# Side-chain substitutions in a minibinder against a bacterial VOC family protein

Target, a bacterial VOC family protein: MACDRIDHIAIPVSDVAQAVSWYRQQFRCAVTYEDATWAMLEFANLRLAFVLPEQHPPHIAFRHPQAATFGPLKTHRDGTRSCYTSDIAGNVIEMLQDEPVN

Starting minibinder: GPDEEEEEELEELRAELRALRAKLEAKVIEIMKKEKKASSSSKKKAYKKAKVEVWNAMDYVDTQLDDVAFLLAALRQ

In silico complex, binder last:
Amino acid sequence: MACDRIDHIAIPVSDVAQAVSWYRQQFRCAVTYEDATWAMLEFANLRLAFVLPEQHPPHIAFRHPQAATFGPLKTHRDGTRSCYTSDIAGNVIEMLQDEPVN
Amino acid sequence: GPDEEEEEELEELRAELRALRAKLEAKVIEIMKKEKKASSSSKKKAYKKAKVEVWNAMDYVDTQLDDVAFLLAALRQ
């Protein structure tokens, strides 16, 4: 049985550059994006993001075949489409549209 | 010319989007404070839902800001 994919985890930090530096010292990972309000690290099995929570939501992002059922999707510049919602326990999650191959 | 007029319109739009984003950011901060002080789980859940709505709005504004930045860069080539 093929399992669905978690796309990334975004955890809250108070200082993005400090968090990037600390994680890079502890782990072998690549920085794929970084600015003052958020960053993304690539690990072998997962992408890990850091966010300032007043600027960007802390969340777990899932790939979902019908993400639009959870709300209007926003199309980002990289072509991905997603929205934020909450699970039944109130945790913030992102539903990332799992795009079919054309 | 028409490129200079379009550039001015895009700059004005960028300023308006930035102002809107600042208001949404302030709203997130306000909701985070209320959520921290809320005494019941039902109030905390309501504030979490409100944050999601504001974060979705901020995300939309950010996609518009990205588009404007791209168009301005193209005009300035």
């Amino acid at each position: 049985m093929a399992c669905d994919r978690i796309d990334h985890i975004a955890i809250p930090v108070s200082d993005v550059a400090q968090a990037v530096s600390w994680y890079r010292q502890q782990f072998r990972c690549a920085v794929t994006y970084e600015d003052a309000t958020w960053a993304m690290l690539e690990f072998a099995n997962l992408r890990l993001a850091f966010v300032l929570p007043e600027q960007h939501p802390p969340h777990i992002a899932f790939r979902h075949p019908q993400a639009a059922t959870f709300g209007p999707l926003k199309t980002h510049r990289d072509g991905t489409r997603s929205c934020y919602t909450s699970d039944i326990a109130g945790n913030v999650i992102e539903m990332l549209q799992d795009e079919p191959v054309n | 010319g028409p490129d200079e007029e379009e550039e001015e319109e895009l700059e004005e739009l960028r300023a308006e989007l930035r102002a809107l984003r600042a208001k949404l950011e302030a709203k997130v901060i306000e909701i985070m404070k209320k959520e921290k002080k809320a005494s019941s789980s039902s109030k905390k859940k309501a504030y979490k839902k409100a944050k999601v709505e504001v974060w979705n709005a901020m995300d939309y504004v950010d996609t518009q800001l990205d588009d404007v930045a791209f168009l301005l860069a193209a005009l300035r080539q």

All structures and outcomes described here were computed, and none has been tested experimentally.

## 1. Positions 52, 60 and 67

The predicted interface of V52Y + Y60E + D67Q was likely worse than that of the parent sequence, the best design so far, here the starting one. In the binder's second helix, Val52 had rested against target Tyr84, Thr85 and Val92, Tyr60 had lain against target Lys74, and Asp67 had formed a salt bridge with target Arg77. The variant could not be placed reliably. Crowding at 52 or loss of the charge pair might have been responsible.

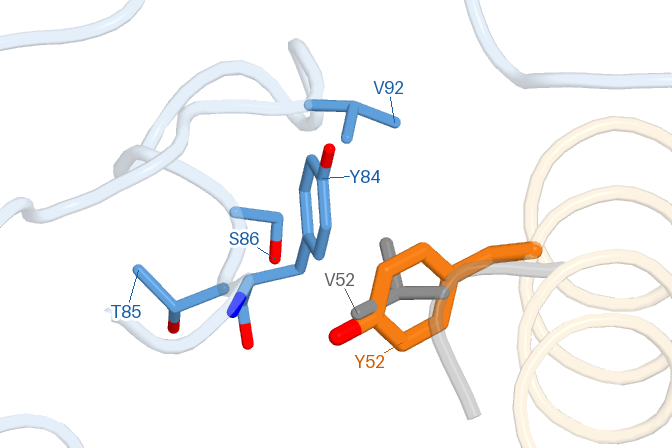
V52Y beside target Tyr84, Thr85, Ser86 and Val92, with the old side chain gray, the new one orange and target residues blue. Only one of the repeated predictions is pictured each time, with dashes for its possible hydrogen bonds; only those that persist from model to model count as bonds in the text.

## 2. Positions 25, 63 and 66

Making E25S + T63D + D66R would probably have compromised binding, according to the model. Glu25, in the binder's first helix, had hydrogen-bonded to target Gln55, while Thr63 had contacted target His76 and Asp66 had grazed target Arg77. No dependable pose emerged. Serine may have been too short to reach Gln55, and the new arginine may have repelled Arg77.

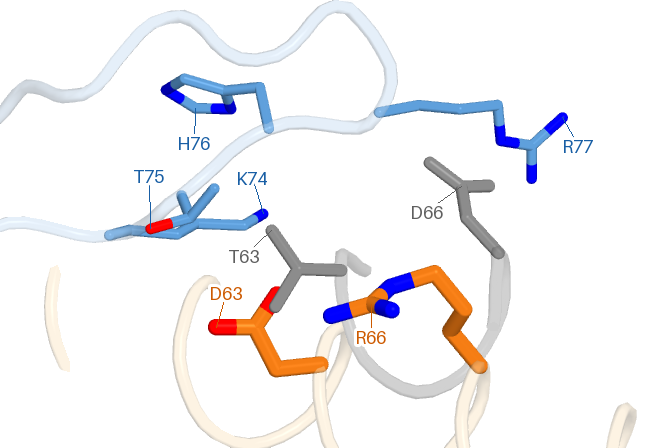
T63D and D66R near target Lys74, Thr75, His76 and Arg77.

## 3. Position 70

F70Y was predicted to be neutral for binding and was not kept. Both rings lay against target Arg77, as aromatic faces often do with arginine, and the added hydroxyl found no partner.

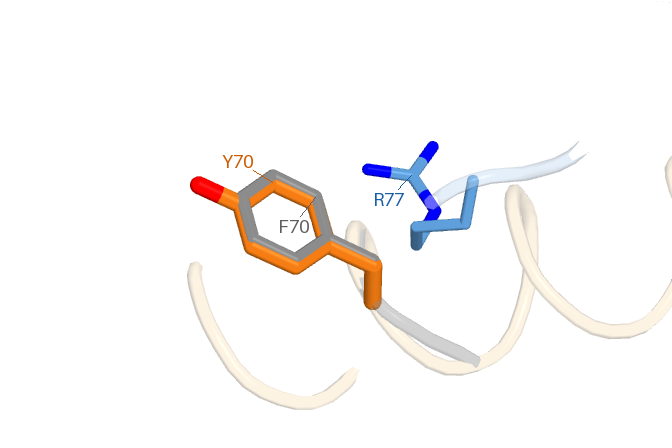
F70Y beside target Arg77.

## 4. Positions 21, 52 and 70

The modelled interface of R21Q + V52Y + F70D was likely poorer than the parent's. Binder Arg21 had hydrogen-bonded to both the backbone and side chain of target Gln55. This variant shortened that donor, enlarged Val52 and removed the ring beside target Arg77. Its placement was uncertain, and no single substitution could be blamed.

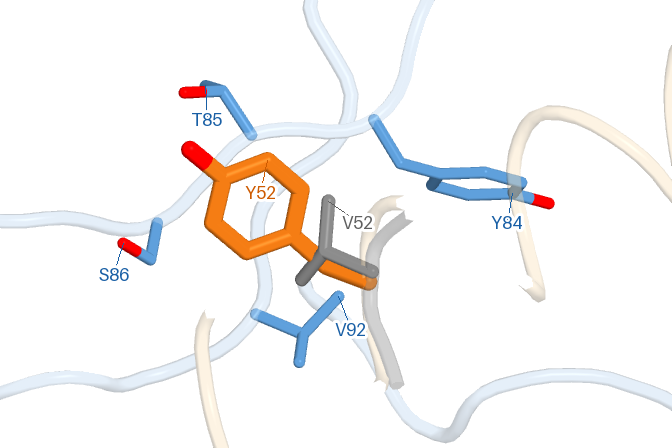
V52Y against target Tyr84, Thr85, Ser86 and Val92.

## 5. Positions 21, 48 and 58

With R21K + K48T + M58Y, predicted binding would probably have suffered. Binder Arg21 and Met58 had both engaged target Gln55, and Lys48 had brushed target Gly90. The new complex was too uncertain to interpret. Lysine keeps arginine's charge but lacks its broad array of hydrogen-bond donors, which may have mattered.

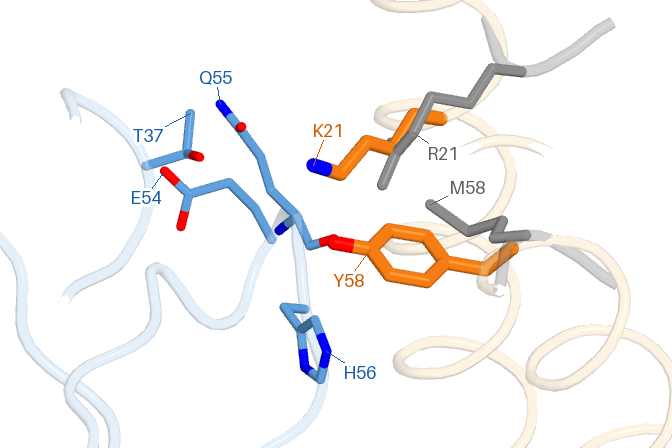
M58Y and R21K near target Thr37, Glu54, Gln55 and His56.

## 6. Positions 45, 49 and 63

K45L + K49R + T63I was computed to be favorable for binding and became the parent sequence. Binder Ile63 lay against target Lys74 and His76, where threonine had met only His76. Leu45 skimmed target Ile88, Ala89 and Gly90, where lysine had skimmed Ile88 alone, and Arg49 made new, faint contact with target Ser86, Asp87 and Ile88. Binder Trp55 lost its contact with target Pro58.

Isoleucine keeps threonine's branched shape but is nonpolar, which plausibly suited the hydrocarbon stem of Lys74. The gain, however, belonged to the three substitutions together.

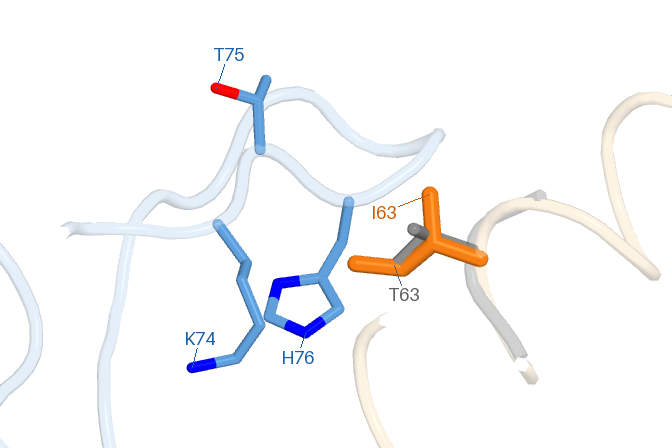
T63I beside target Lys74, Thr75 and His76.

## 7. Position 70

On the new parent, F70Y gave a predicted interface that was likely equal in quality, and phenylalanine stayed. Either ring again rested against target Arg77, suggesting that the hydroxyl mattered little.

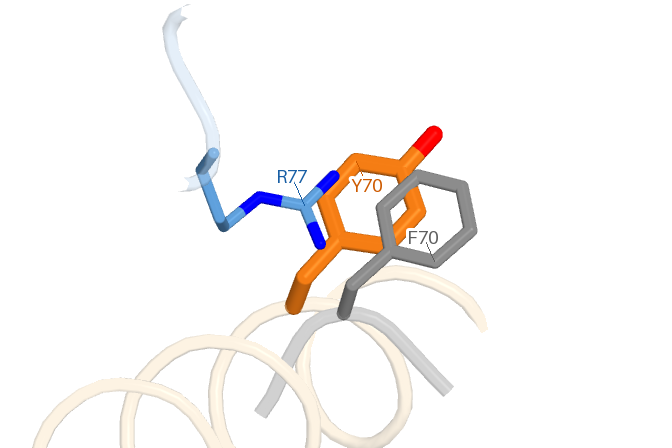
F70Y next to target Arg77.

## 8. Positions 25, 52 and 56

Introducing E25F + V52E + N56A would probably have severely compromised modelled binding. Binder Asn56 had hydrogen-bonded to target Lys74 and to the backbone of target Tyr84. Alanine could supply neither bond, nor could phenylalanine replace Glu25's bond to target Gln55, and Glu52 brought charge to a largely nonpolar site. No trustworthy pose remained to separate these effects.

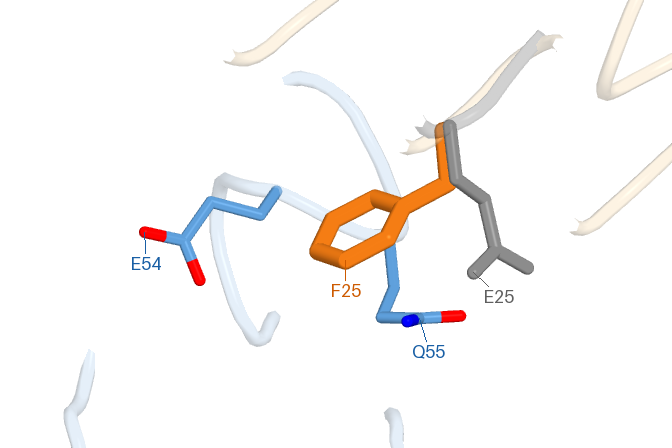
E25F near target Glu54 and Gln55, with the variant laid onto the earlier design's pose.

## 9. Position 55

W55Y was favorable for predicted binding and was carried forward. In the parent, this second-helix tryptophan had rested only against target Pro57. Tyrosine contacted target His56, Pro57 and Val92 and hydrogen-bonded to the backbone of target Pro53, a bond that tryptophan had made in the starting design. Elsewhere, binder Val28, Leu45 and Asp59 gained contacts with target Glu54, Ala89 and His76, respectively.

The smaller ring, with a donor at its tip, apparently fitted this proline-rich loop better and may have let the helices settle closer.

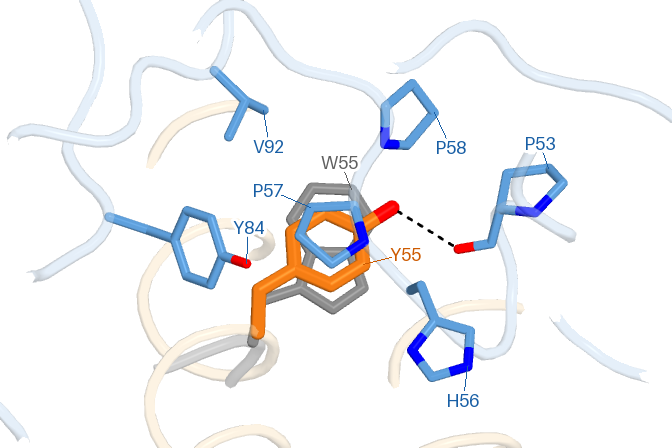
W55Y among target Pro53, His56, Pro57, Pro58, Tyr84 and Val92.

## 10. Positions 21, 25 and 56

The computed interface of R21I + E25R + N56Y was likely far worse than the parent's, with no reliable placement. All three original binder residues had made hydrogen bonds, Arg21 and Glu25 with target Gln55, and Asn56 with target Lys74 and Tyr84. Isoleucine has no polar side-chain group, and tyrosine may have been too bulky to replace asparagine.

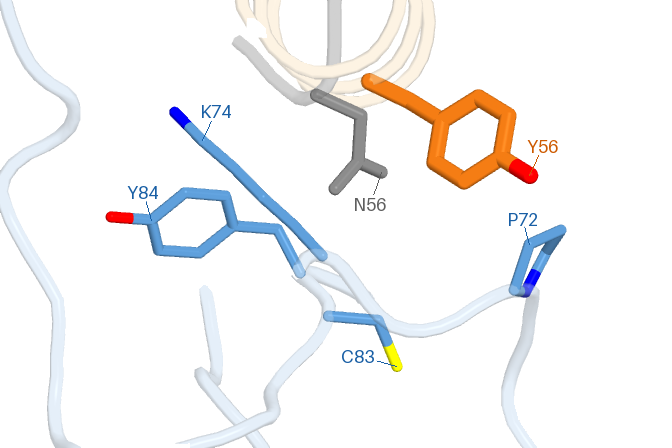
N56Y near target Pro72, Lys74, Cys83 and Tyr84.

## 11. Position 52

V52T alone would probably have weakened predicted binding greatly. Valine had nestled against target Tyr84, Thr85 and Val92, whereas the threonine variant found no convincing pose. Because the two are nearly the same size, the likely cause was polarity: a hydroxyl replaced a methyl group where it might lose water without gaining a partner.

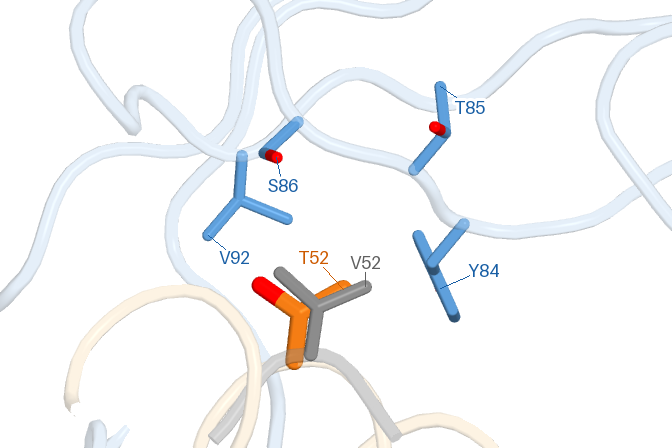
V52T beside target Tyr84, Thr85, Ser86 and Val92, with the variant laid onto the earlier design's pose.

## 12. Position 56

N56F was predicted to be strongly unfavorable for binding. The ring contacted target Tyr84 and Thr85 but gave up asparagine's hydrogen bonds to Lys74 and the Tyr84 backbone. Binder Val52 lost Tyr84 and Thr85, and Met32 lost target Glu54. New hydrogen bonds from binder Lys48 to target Asn91 and from Arg49 to the target Ile88 backbone did not compensate. The ring seemed to have displaced valine and shifted the binder.

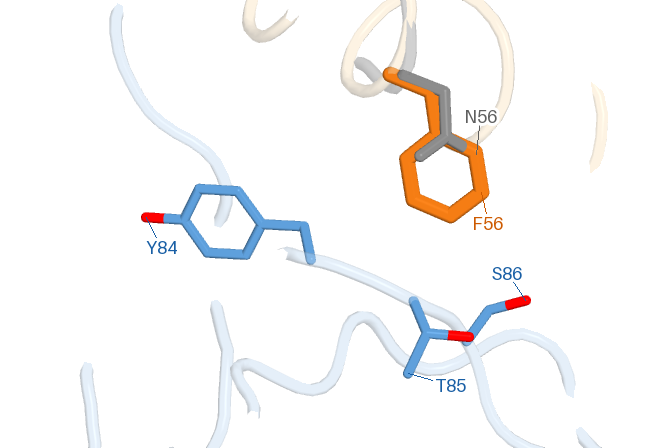
N56F beside target Tyr84, Thr85 and Ser86, with the old binder laid onto the new pose.

## 13. Position 45

The modelled interface of L45I was likely worse than the parent's. Leucine had sat against target Ala89, whereas isoleucine only grazed Ile88 and Ala89, and binder Asp59 no longer lay against target His76. Branching nearer the backbone may have left less bulk within reach of the target loop.

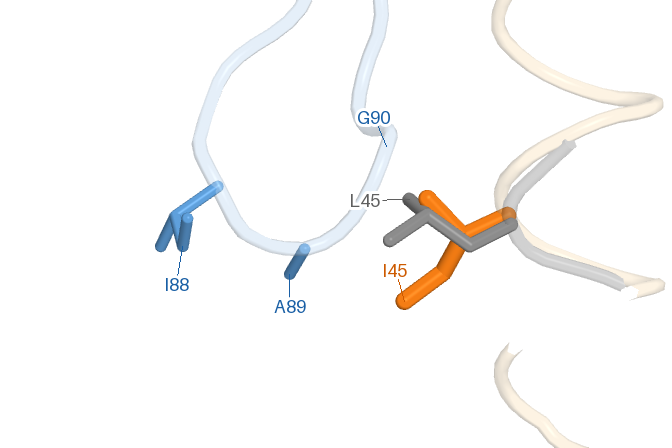
L45I near target Ile88, Ala89 and Gly90.

## 14. Position 63

Had I63F been adopted, computed binding would probably have been badly compromised. Phenylalanine contacted target Thr75 instead of Lys74 and His76. Binder Asp59 lost its hydrogen bond and packing with His76, and Tyr55 lost target Val92. The rigid ring was probably too large for the space that isoleucine had filled.

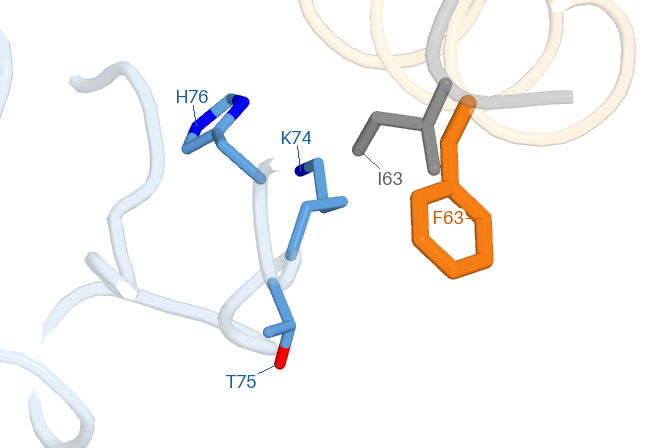
I63F beside target Lys74, Thr75 and His76.

## 15. Positions 49, 52 and 59

R49L + V52L + D59V was highly unfavorable for predicted binding, and its pose was unresolved. Binder Asp59 had lain against target Lys74, His76 and Tyr84 and hydrogen-bonded to His76, which valine could not do. Leucine may also have overfilled the Val52 site, while Arg49 had offered only light contacts to lose.

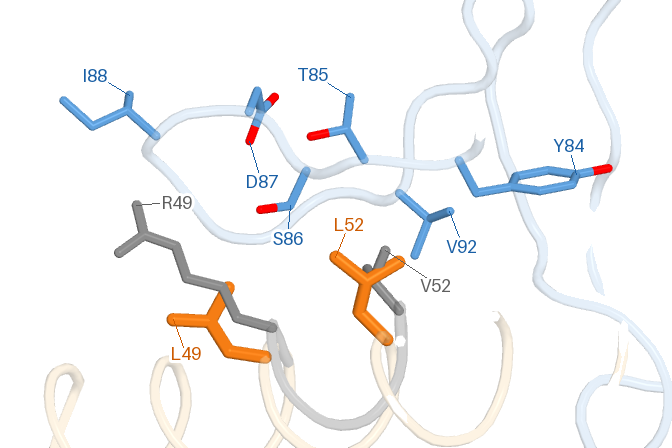
V52L and R49L near target Tyr84, Thr85, Ser86, Asp87, Ile88 and Val92.

## 16. Positions 25, 28 and 63

The predicted interface of E25L + V28I + I63H was likely much poorer than the parent's. The variant removed Glu25's hydrogen bond to target Gln55, enlarged Val28 beside target Glu54, and put a polar ring where Ile63 had met target Lys74 and His76. With no secure pose, the cause remained open, though a poor ring fit at 63 would agree with I63F.

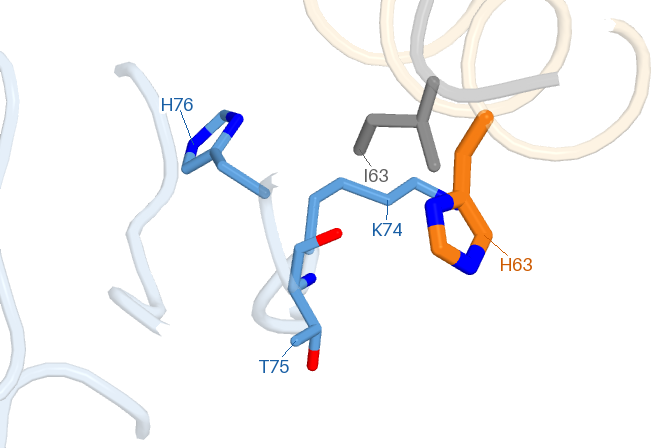
I63H beside target Lys74, Thr75 and His76.

## 17. Positions 49, 56 and 62

With R49K + N56W + D62H, modelled binding would probably have fallen sharply. Binder Trp56 lay against target Pro72 and Lys74 without either of asparagine's hydrogen bonds, and Lys49 only brushed target Ser86. Where Asp62 had grazed target His56, histidine packed against it and bonded to the target Gln55 backbone. Binder Arg21 lost its own bond to that backbone, and Val52 lost target Tyr84. As with N56F, the new contacts apparently could not replace the old.

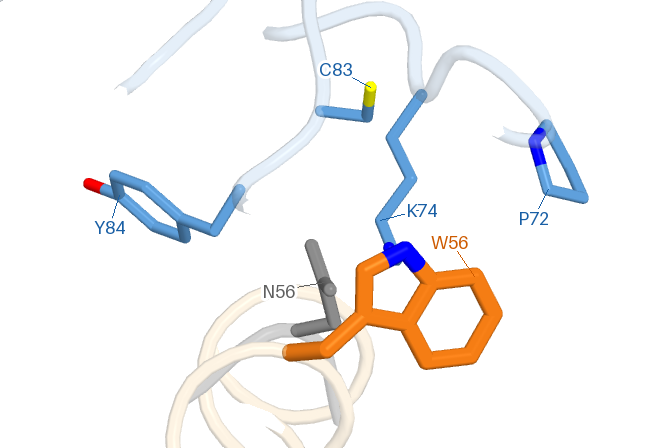
N56W near target Pro72, Lys74, Cys83 and Tyr84.

## 18. Positions 5, 27 and 28

E5A + K27E + V28L was predicted to be favorable for binding and became the parent sequence. Of these first-helix positions, only 28 steadily contacted the target, lying against Glu54 both before and after. Binder Met32 gained target Pro53 and Tyr60 gained target Lys74, while Glu25, Ile29 and Tyr55 lost packing with target Gln55, Glu54 and Val92, respectively. These mixed changes did not clearly explain the gain.

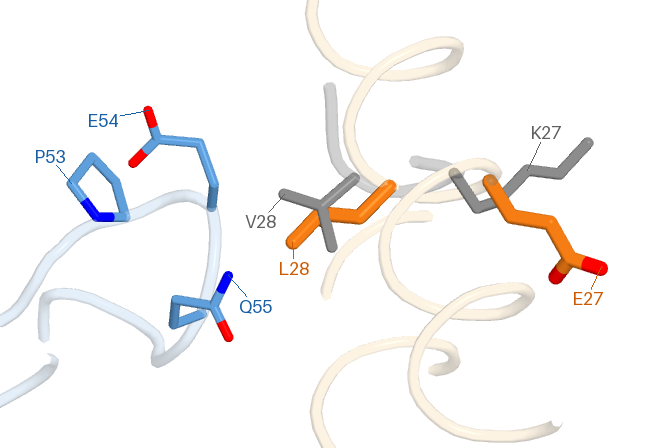
V28L and K27E near target Pro53, Glu54 and Gln55.

## 19. Position 25

The computed interface of E25R was likely on a par with the parent's, and glutamate was retained. Arginine exchanged the hydrogen bond to target Gln55 for a salt bridge with target Glu54, apparently an even trade. This suggested that E25R had not by itself caused the predicted loss in variant 10.

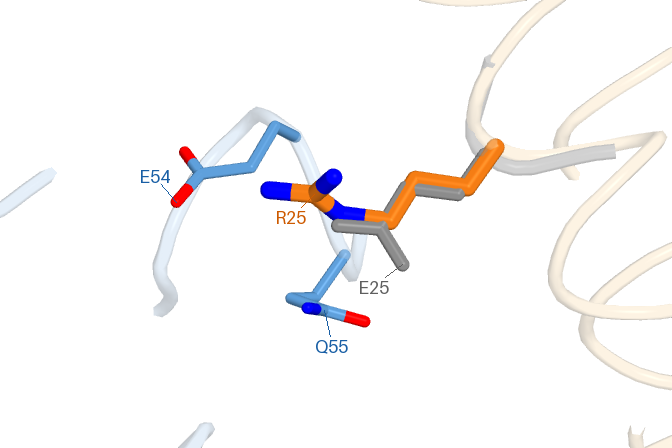
E25R beside target Glu54 and Gln55.

## What the predictions favor

The best design came from variant 18 and carried E5A + K27E + V28L + K45L + K49R + W55Y + T63I. Its interface was confidently modelled and predicted to be far better than the starting one.

Final sequence: GPDEAEEEELEELRAELRALRAKLEAELIEIMKKEKKASSSSKKLAYKRAKVEVYNAMDYVDIQLDDVAFLLAALRQ

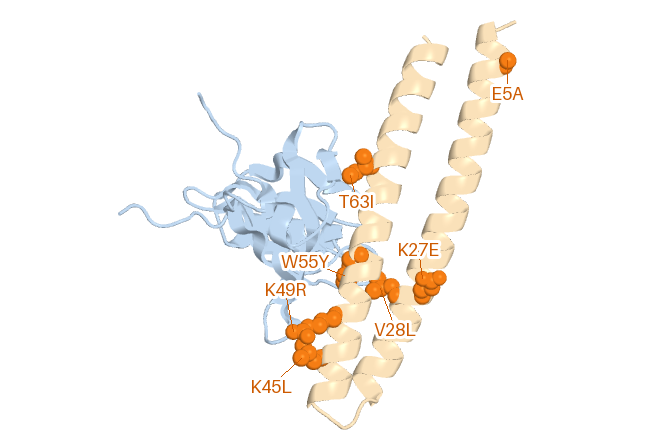
The whole final complex, with the target pale blue, the binder pale orange and side chains that differ from the start as orange spheres.

The predictions favored a closely fitted second helix. Binder position 52 called for a small nonpolar valine against target Tyr84 and Thr85, and 56 for a compact asparagine bonding to target Lys74 and the Tyr84 backbone. Tyrosine was preferred to tryptophan at 55, beside the target's Pro53 loop, and leucine to isoleucine at 45, beside target Ala89. Isoleucine at 63 suited target Lys74 and His76.

The best design also kept Asp59 paired with target Lys74 and His76, Asp67 with target Arg77, and Arg21 with target Gln55, while Leu28 and Met32 met target Glu54 and Pro53, although none of these was tested alone. Position 25 accepted glutamate or arginine, each with a polar partner, and position 70 accepted phenylalanine or tyrosine.

The predictions argued most clearly against polarity at 52 and aromatic bulk at 56 or 63. Larger side chains at 52 appeared only in combinations, all of which were predicted to bind less well.